Interviewer: The starting design is a 67-residue minibinder with this sequence: SDEDDVIEIIAFFLLAMAYGNEEEIYELFEELKKYFGDDELKEFLEDIKEQNDQLNSDQIEKLLEML

Its target is a pyridoxamine 5'-phosphate oxidase N-terminal domain-containing protein from unclassified Chloroflexota, possibly just one domain of it: MVQRATALSERARRFLLEPRGAVLGTLNPDRSPHLTVIWYELREDEIVFNTTASRVKARNLSRDPRASILVGDMSIYVRIDGRGREVASGGDALEDIRRLAIRYDGPEAAERQVREVWSKQDRVTYALSIERVYEYGLE

In silico complex, binder last:
Amino acid sequence: MVQRATALSERARRFLLEPRGAVLGTLNPDRSPHLTVIWYELREDEIVFNTTASRVKARNLSRDPRASILVGDMSIYVRIDGRGREVASGGDALEDIRRLAIRYDGPEAAERQVREVWSKQDRVTYALSIERVYEYGLE
Amino acid sequence: SDEDDVIEIIAFFLLAMAYGNEEEIYELFEELKKYFGDDELKEFLEDIKEQNDQLNSDQIEKLLEML
């Protein structure tokens, strides 16, 4: 069954430390959800992700910081509700997406994407606060 | 609620697009068709192609051809 809490349990923390599939939900102007796939990293007690400043998720977060992330699959998942804030741009954000790409795809693929794609984009990094945690299927 | 169910189906569809196999993708796509018409699904697929770093454009184009 789904379990609710206001902080990460140890099992949810261990689950999130692995590079798993994740979907970010943000709020459109009409309050409908906009859903996208992201790479994430648990950094202390925040979920870090990276995008471009022009994408819908970034524009949505700029207007309304409320967001959710679902990590896992139908059988086992953690959902986190919180508020996203921009924590890096420019070179620092480029290093953040490099780090995420190494975590998910390895260093060779990451370097190619940085050189060929991400270095030419206006990258931004967000940190999602962990305000509510929902668990399903863990352990 | 029906809205929560649809949001969940969309989330799992996106995860299948990124990390799943074709069978999982098509099963979840057929679930989406129960809630959305072809034009809405075309707009959705074009949006996810533009807004996601990690999705395979070839698979998205395959789904667009089915509509």
């Amino acid at each position: 069954m789904v379990q609710r809490a206001t902080a990460l349990s140890e099992r949810a923390r261990r689950f999130l430390l692995e590079p798993r599939g994740a979907v970010l939900g943000t709020l459109n102007p009409d309050r409908s959800p906009h859903l996208t796939v992201i790479w994430y990293e648990l950094r202390e007690d925040e979920i870090v992700f990276n995008t471009t400043a022009s994408r819908v998720k970034a524009r949505n977060l700029s207007r309304d910081p409320r967001a959710s992330i679902l990590v896992g699959d139908m059988s086992i998942y953690v959902r986190i509700d919180g508020r996203g804030r921009e924590v890096a741009s420019g070179g620092d954000a480029l290093e953040d997406i490099r780090r995420l790409a190494i975590r998910y795809d390895g260093p060779e693929a990451a370097e190619r994407q940085v050189r060929e794609v991400w270095s030419k984009q206006d990258r931004v990094t967000y940190a999602l606060s962990i305000e509510r945690v929902y668990e399903y299927g863990l352990e | 609620s029906d809205e929560d169910d649809v949001i969940e189906i969309i989330a799992f569809f996106l995860l299948a697009m990124a990390y799943g196999n074709e069978e999982e993708i098509y099963e979840l796509f057929e679930e989406l068709k129960k809630y959305f018409g072809d034009d809405e699904l075309k707009e959705f697929l074009e949006d996810i192609k533009e807004q996601n770093d990690q999705l395979n454009s070839d698979q998205i184009e395959k789904l667009l051809e089915m509509l």

How does the binder sit?

Designer: Every structure and change in binding here is a computed prediction, with no measurement behind it. The binder's first helix lays I7, I10, A11, L14, L15 and A18 across a largely nonpolar target surface that includes G21, A22, V23, P33, L35 and V37. Binder F12 rests against target L70, D73, M74 and Y77.

The third helix and following loop make more polar contacts. Binder D47 hydrogen-bonds to target H34, binder Q51 and N52 bond to the target's backbone, and binder D53 forms salt bridges with target R55 and R123. Each trial makes a substitution in the best design so far, the template, and is compared with it.

Interviewer: What does L55W do, in the loop after the third helix?

Designer: It is predicted to be tolerated, with binding about the same. Leucine touches target V37, whereas tryptophan finds no steady partner, and binder Q51 gains a backbone hydrogen bond to target K57. The larger side chain seems to offer nothing, and the template keeps leucine.

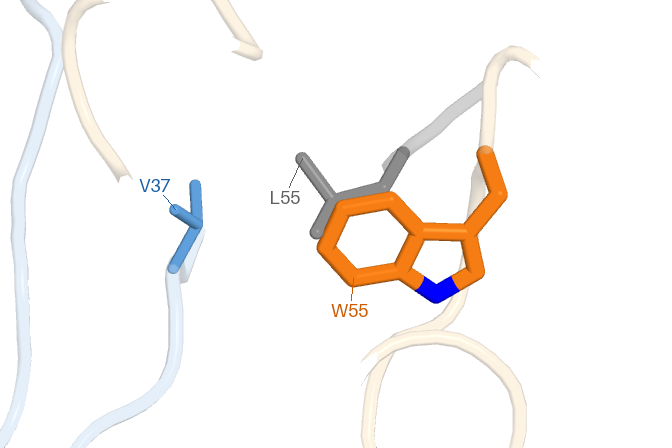
L55W near target V37, with the old side chain gray, the new one orange and the target blue. Here and below, any dashes link polar atoms that lie close in one sampled model; some don't hold up in repeat predictions, and the text doesn't count them.

Interviewer: And A11L, in the first helix?

Designer: That is a large predicted loss. Leucine keeps alanine's contact with target V23 and adds target L35, but binder F12 comes away from target L70. Extra bulk here may disturb the seating of the neighboring ring.

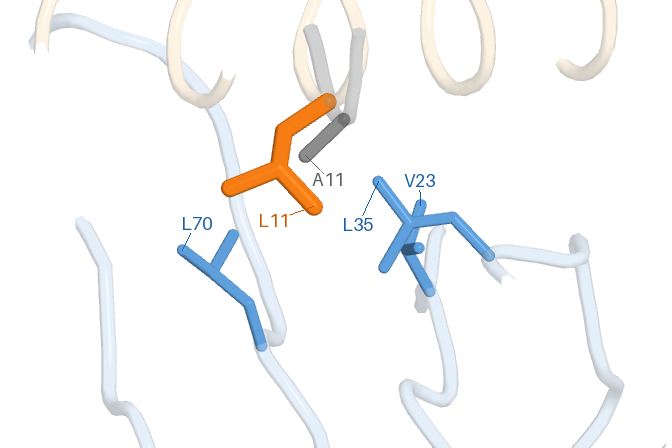
A11L with target V23, L35 and L70.

Interviewer: What about L55A?

Designer: Predicted binding is essentially unchanged. As with tryptophan, the contact with target V37 goes and binder Q51 gains its bond to target K57. Since both a large and a small replacement are tolerated, this leucine probably contributes little.

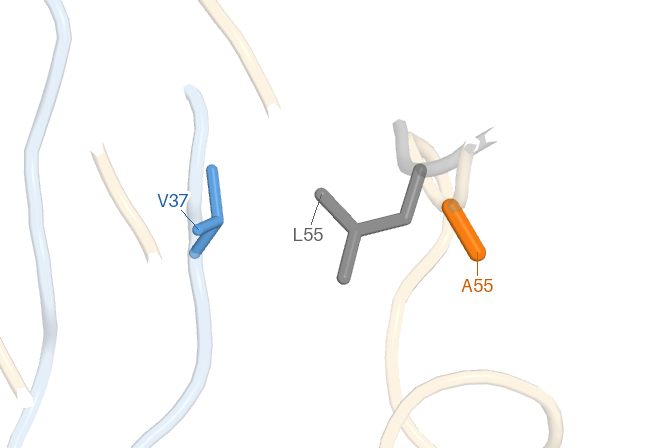
L55A beside target V37.

Interviewer: How does L14E fare in the first helix?

Designer: It is predicted to bind worse. Leucine lies against target V23, L35 and T36, and glutamate retains only L35. The likely cost is lost hydrophobic contact, along with a charge placed where water cannot easily reach it.

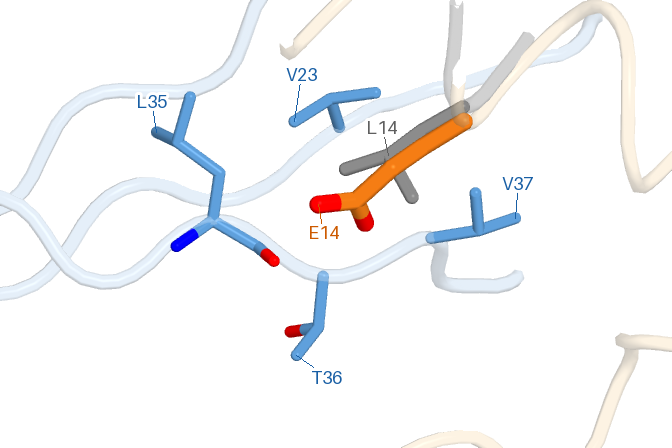
L14E among target V23, L35, T36 and V37.

Interviewer: What happens with A11Y?

Designer: The design is less likely to bind, by the model. Tyrosine extends beyond target V23 to L35 and L70, and hydrogen-bonds to target S68, so the contacts alone don't explain the loss. Alanine may simply fit best, though size cannot be everything, since tyrosine does less harm than leucine.

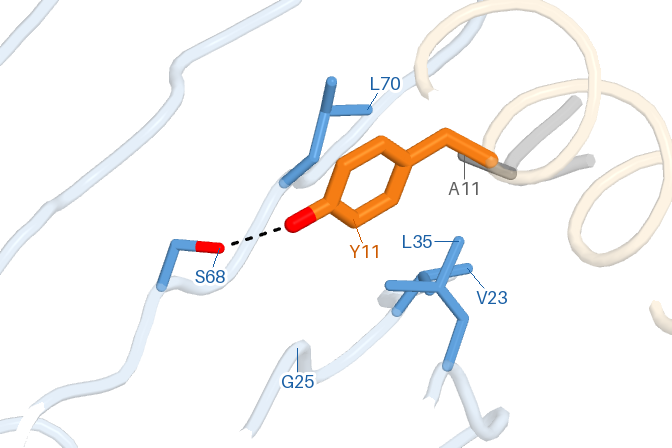
A11Y with target V23, G25, L35, S68 and L70.

Interviewer: And the substitution Q51E, in the third helix?

Designer: It comes out neutral in the prediction. Glutamate preserves glutamine's contacts with target H34 and V56, including the hydrogen bond to the V56 backbone, and adds target T36, R55 and K57. Among other shifts, however, binder N52 loses its hold on target T36 and V37. Gains and losses may cancel, and glutamine stays.

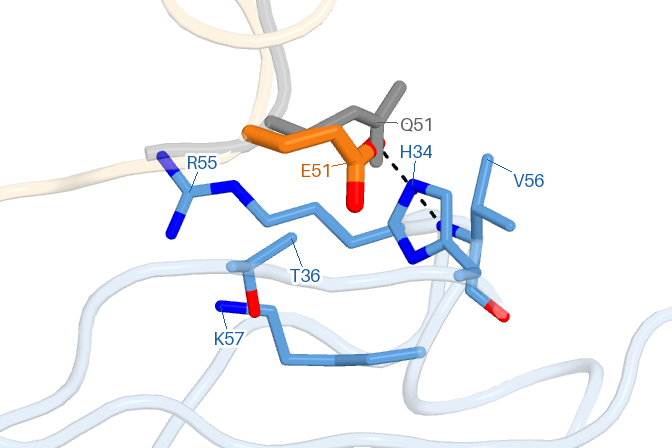
Q51E with target H34, T36, R55, V56 and K57.

Interviewer: What about Q51W?

Designer: It is predicted to destabilize the complex severely. Tryptophan still touches target H34 but gives up V56 and its backbone bond. Nearby, binder D47, D53 and Q54 lose their links to target H34, R123 and W39, respectively. The bulky ring seems to unsettle this whole stretch, and new contacts elsewhere don't compensate.

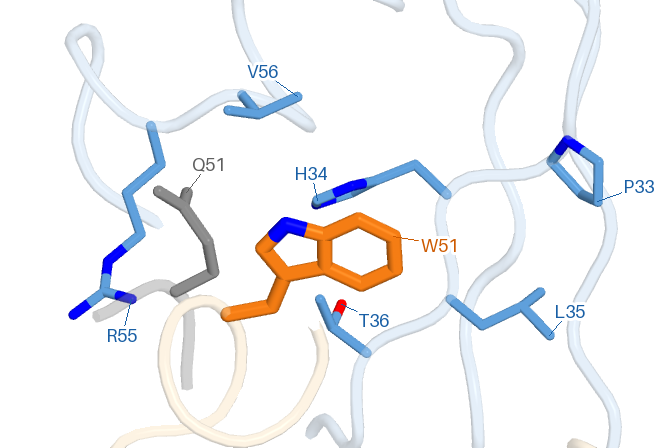
Q51W with target P33, H34, L35, T36, R55 and V56.

Interviewer: Back in the first helix, what does L15V do?

Designer: It is predicted to bind worse. Leucine covers target G21, A22 and V23, while valine only grazes target V23 and G72. Valine is hydrophobic too, but probably too short to span the gap, and its branching near the backbone generally suits helices less well.

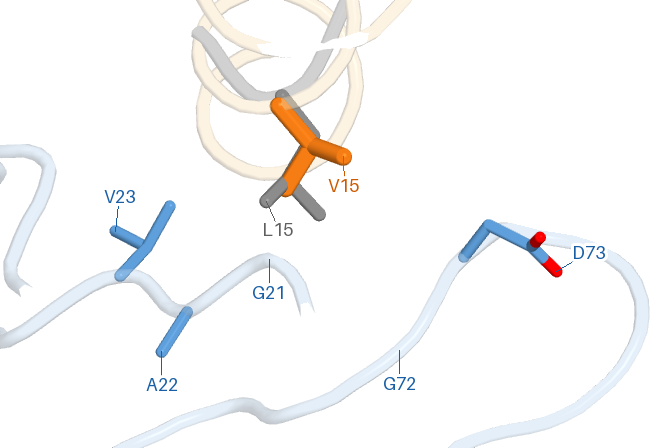
L15V facing target G21, A22, V23, G72 and D73.

Interviewer: How does the trial of D53S, in the loop, turn out?

Designer: The predicted loss is large. Serine cannot replace aspartate's salt bridges to target R55 and R123, and makes no lasting contact. The binder shifts, its D47 losing the bond to target H34 and its Q51 letting go of target V56. That suggests the negative charge anchors this region.

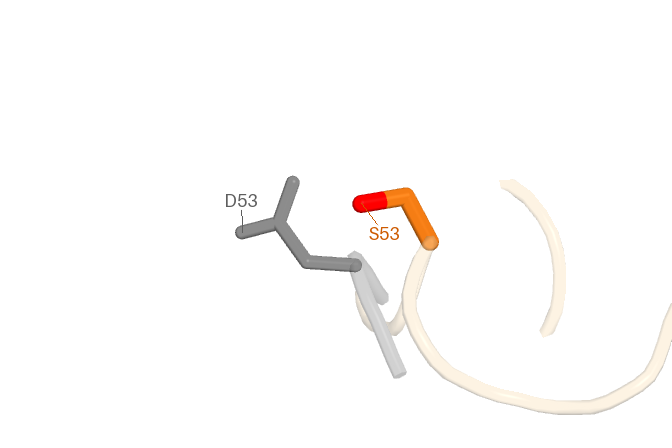
D53S, with the old binder overlaid on the new pose and no target residue near enough to draw.

Interviewer: And L15K?

Designer: By the model, this design is far less likely to bind. Lysine reaches target G21 and V23, loses A22, and hydrogen-bonds to the backbone of target G72. That bond probably cannot repay the cost of partly burying a positive charge where leucine sat.

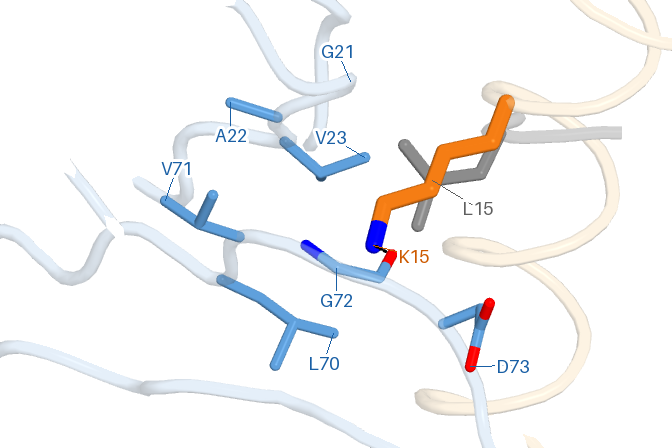
L15K with target residues including G21, A22, V23 and G72.

Interviewer: What comes of E50I, in the third helix?

Designer: It is predicted to be tolerated, without a gain. Glutamate only brushes target R55, and with isoleucine there is a backbone hydrogen bond to that residue. Binder Q54 also meets target V37. The side chain at position 50 appears peripheral, and the template is unchanged.

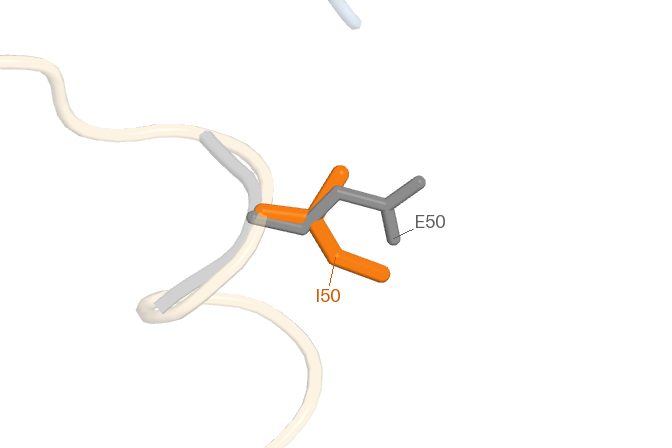
E50I, with no target residue close enough to be shown.

Interviewer: What about D53N?

Designer: It is predicted to be highly damaging. Asparagine is nearly aspartate's shape but uncharged, and the salt bridges to target R55 and R123 vanish. Binder D47 and Q51 again lose their bonds to target H34 and V56. Together with serine, this points to charge as the important property.

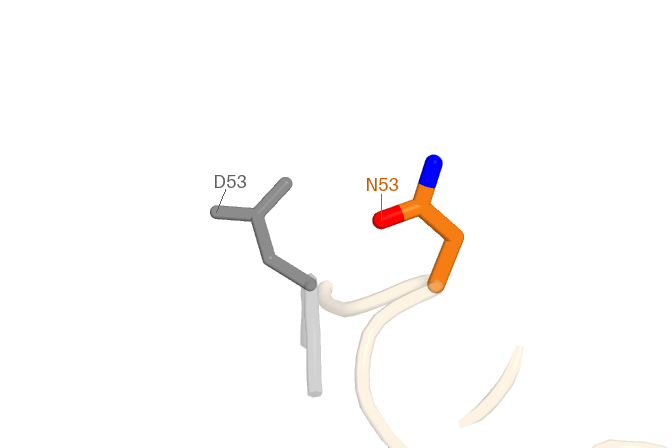
D53N, with the old binder superimposed on the new pose and no target residue within drawing range.

Interviewer: How does L15N do?

Designer: It is predicted to bind much worse. Asparagine merely skims the target G21, A22 and V23 surface that leucine covers, and a new hydrogen bond from binder Y19 to target W39 doesn't rescue it. Valine, lysine and asparagine together suggest that this position needs both reach and nonpolar character.

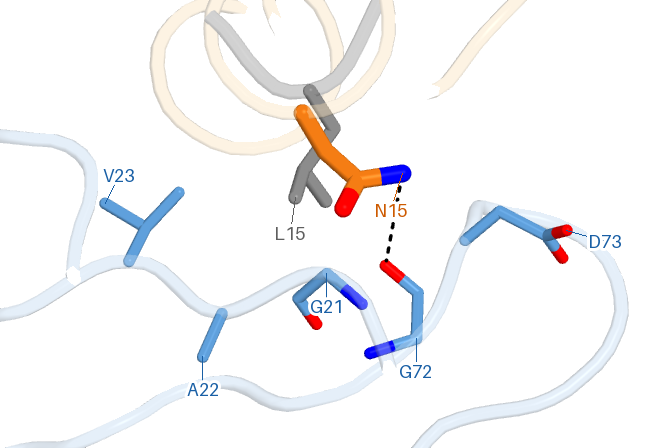
L15N near target G21, A22, V23, G72 and D73.

Interviewer: And D53E?

Designer: That is a predicted gain, and it becomes the template. Glutamate keeps aspartate's salt bridges with target R55 and R123, and also lies against R55. Its extra methylene plausibly allows a closer fit while preserving the charge.

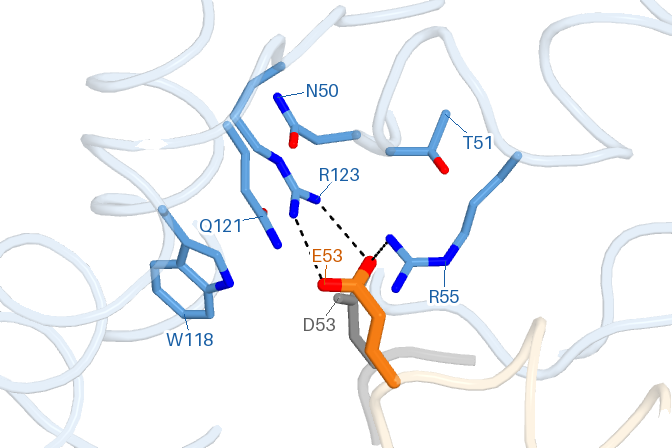
D53E with target N50, T51, R55, W118, Q121 and R123.

Interviewer: What does E53M do to that template?

Designer: It is predicted to destabilize the complex greatly. Methionine loses the target arginines and finds no stable alternative. The hydrogen bonds from binder D47 and Q51 to target H34 and V56 go too, as does binder L14's contact with target T36. Length without charge seems of little use here.

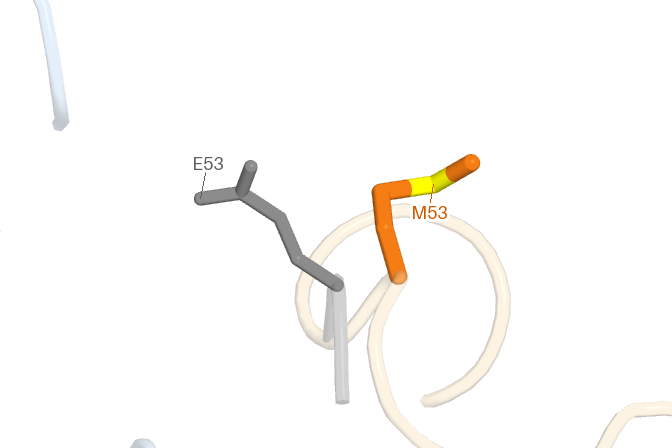
E53M, with the old binder laid over the new pose and no target residue close enough to draw.

Interviewer: What about D47Y, in the third helix?

Designer: Predicted binding gets worse. Tyrosine hydrogen-bonds to target H34 as aspartate does, and also leans against it. But binder Q51 loses target V56, and binder L14 loses target T36. Accommodating the ring may pull more useful contacts apart, and aspartate stays.

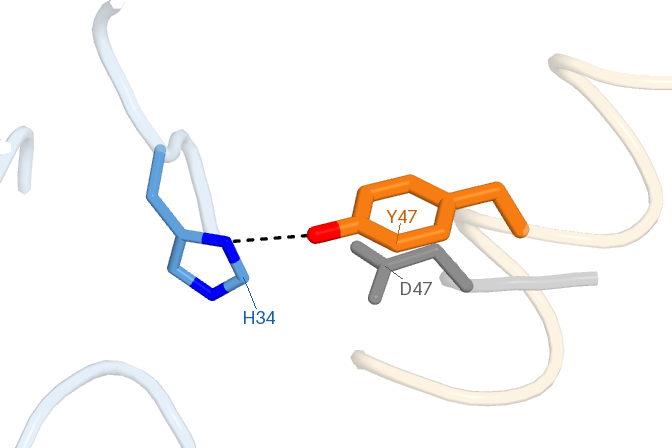
D47Y beside target H34.

Interviewer: And A18F, in the first helix?

Designer: It is predicted to be advantageous, and is carried forward. Alanine touches only target V37, whereas phenylalanine also reaches target R20, G21, W39 and Y104. The ring appears to fill available space beside aromatic partners. Elsewhere, binder Y19 gains a hydrogen bond to the target G21 backbone, and binder L15 and E24 meet target L70 and M74, respectively, which may also help.

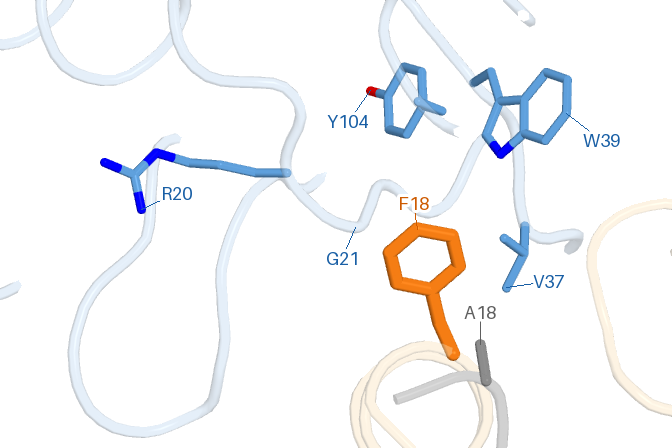
A18F among target R20, G21, V37, W39 and Y104.

Interviewer: Which design is best overall?

Designer: The one carrying D53E+A18F. It is predicted to bind far better than the starting design, and its interface is modelled with confidence. Its sequence is: SDEDDVIEIIAFFLLAMFYGNEEEIYELFEELKKYFGDDELKEFLEDIKEQNEQLNSDQIEKLLEML

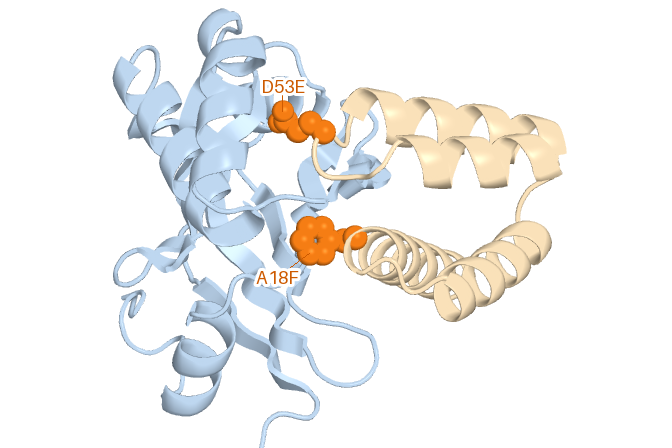
The whole final complex, with the target pale blue, the binder pale orange and the changed side chains, F18 and E53, as orange spheres.

Interviewer: What does this target want from a binder?

Designer: The predictions favor a nonpolar helix face paired with an acidic anchor. On the binder's first helix, that means leucine at 14 and 15 against the surface around target V23, and phenylalanine at 18 reaching toward target W39 and Y104. In the loop, binder position 53 needs a negative charge for target R55 and R123, with glutamate preferred to aspartate. Glutamine or glutamate at binder position 51 keeps the bond to the target V56 backbone, and aspartate at 47 suits target H34.

The predictions argue against removing the charge at 53, putting glutamate at 14, making 15 shorter, polar or charged, or adding bulk at 11, 47 or 51. Binder positions 50 and 55 tolerate the substitutions tried. Extra contacts alone are a poor guide: a larger side chain seems to help when its chemistry suits the site and its neighbors keep their own hold on the target.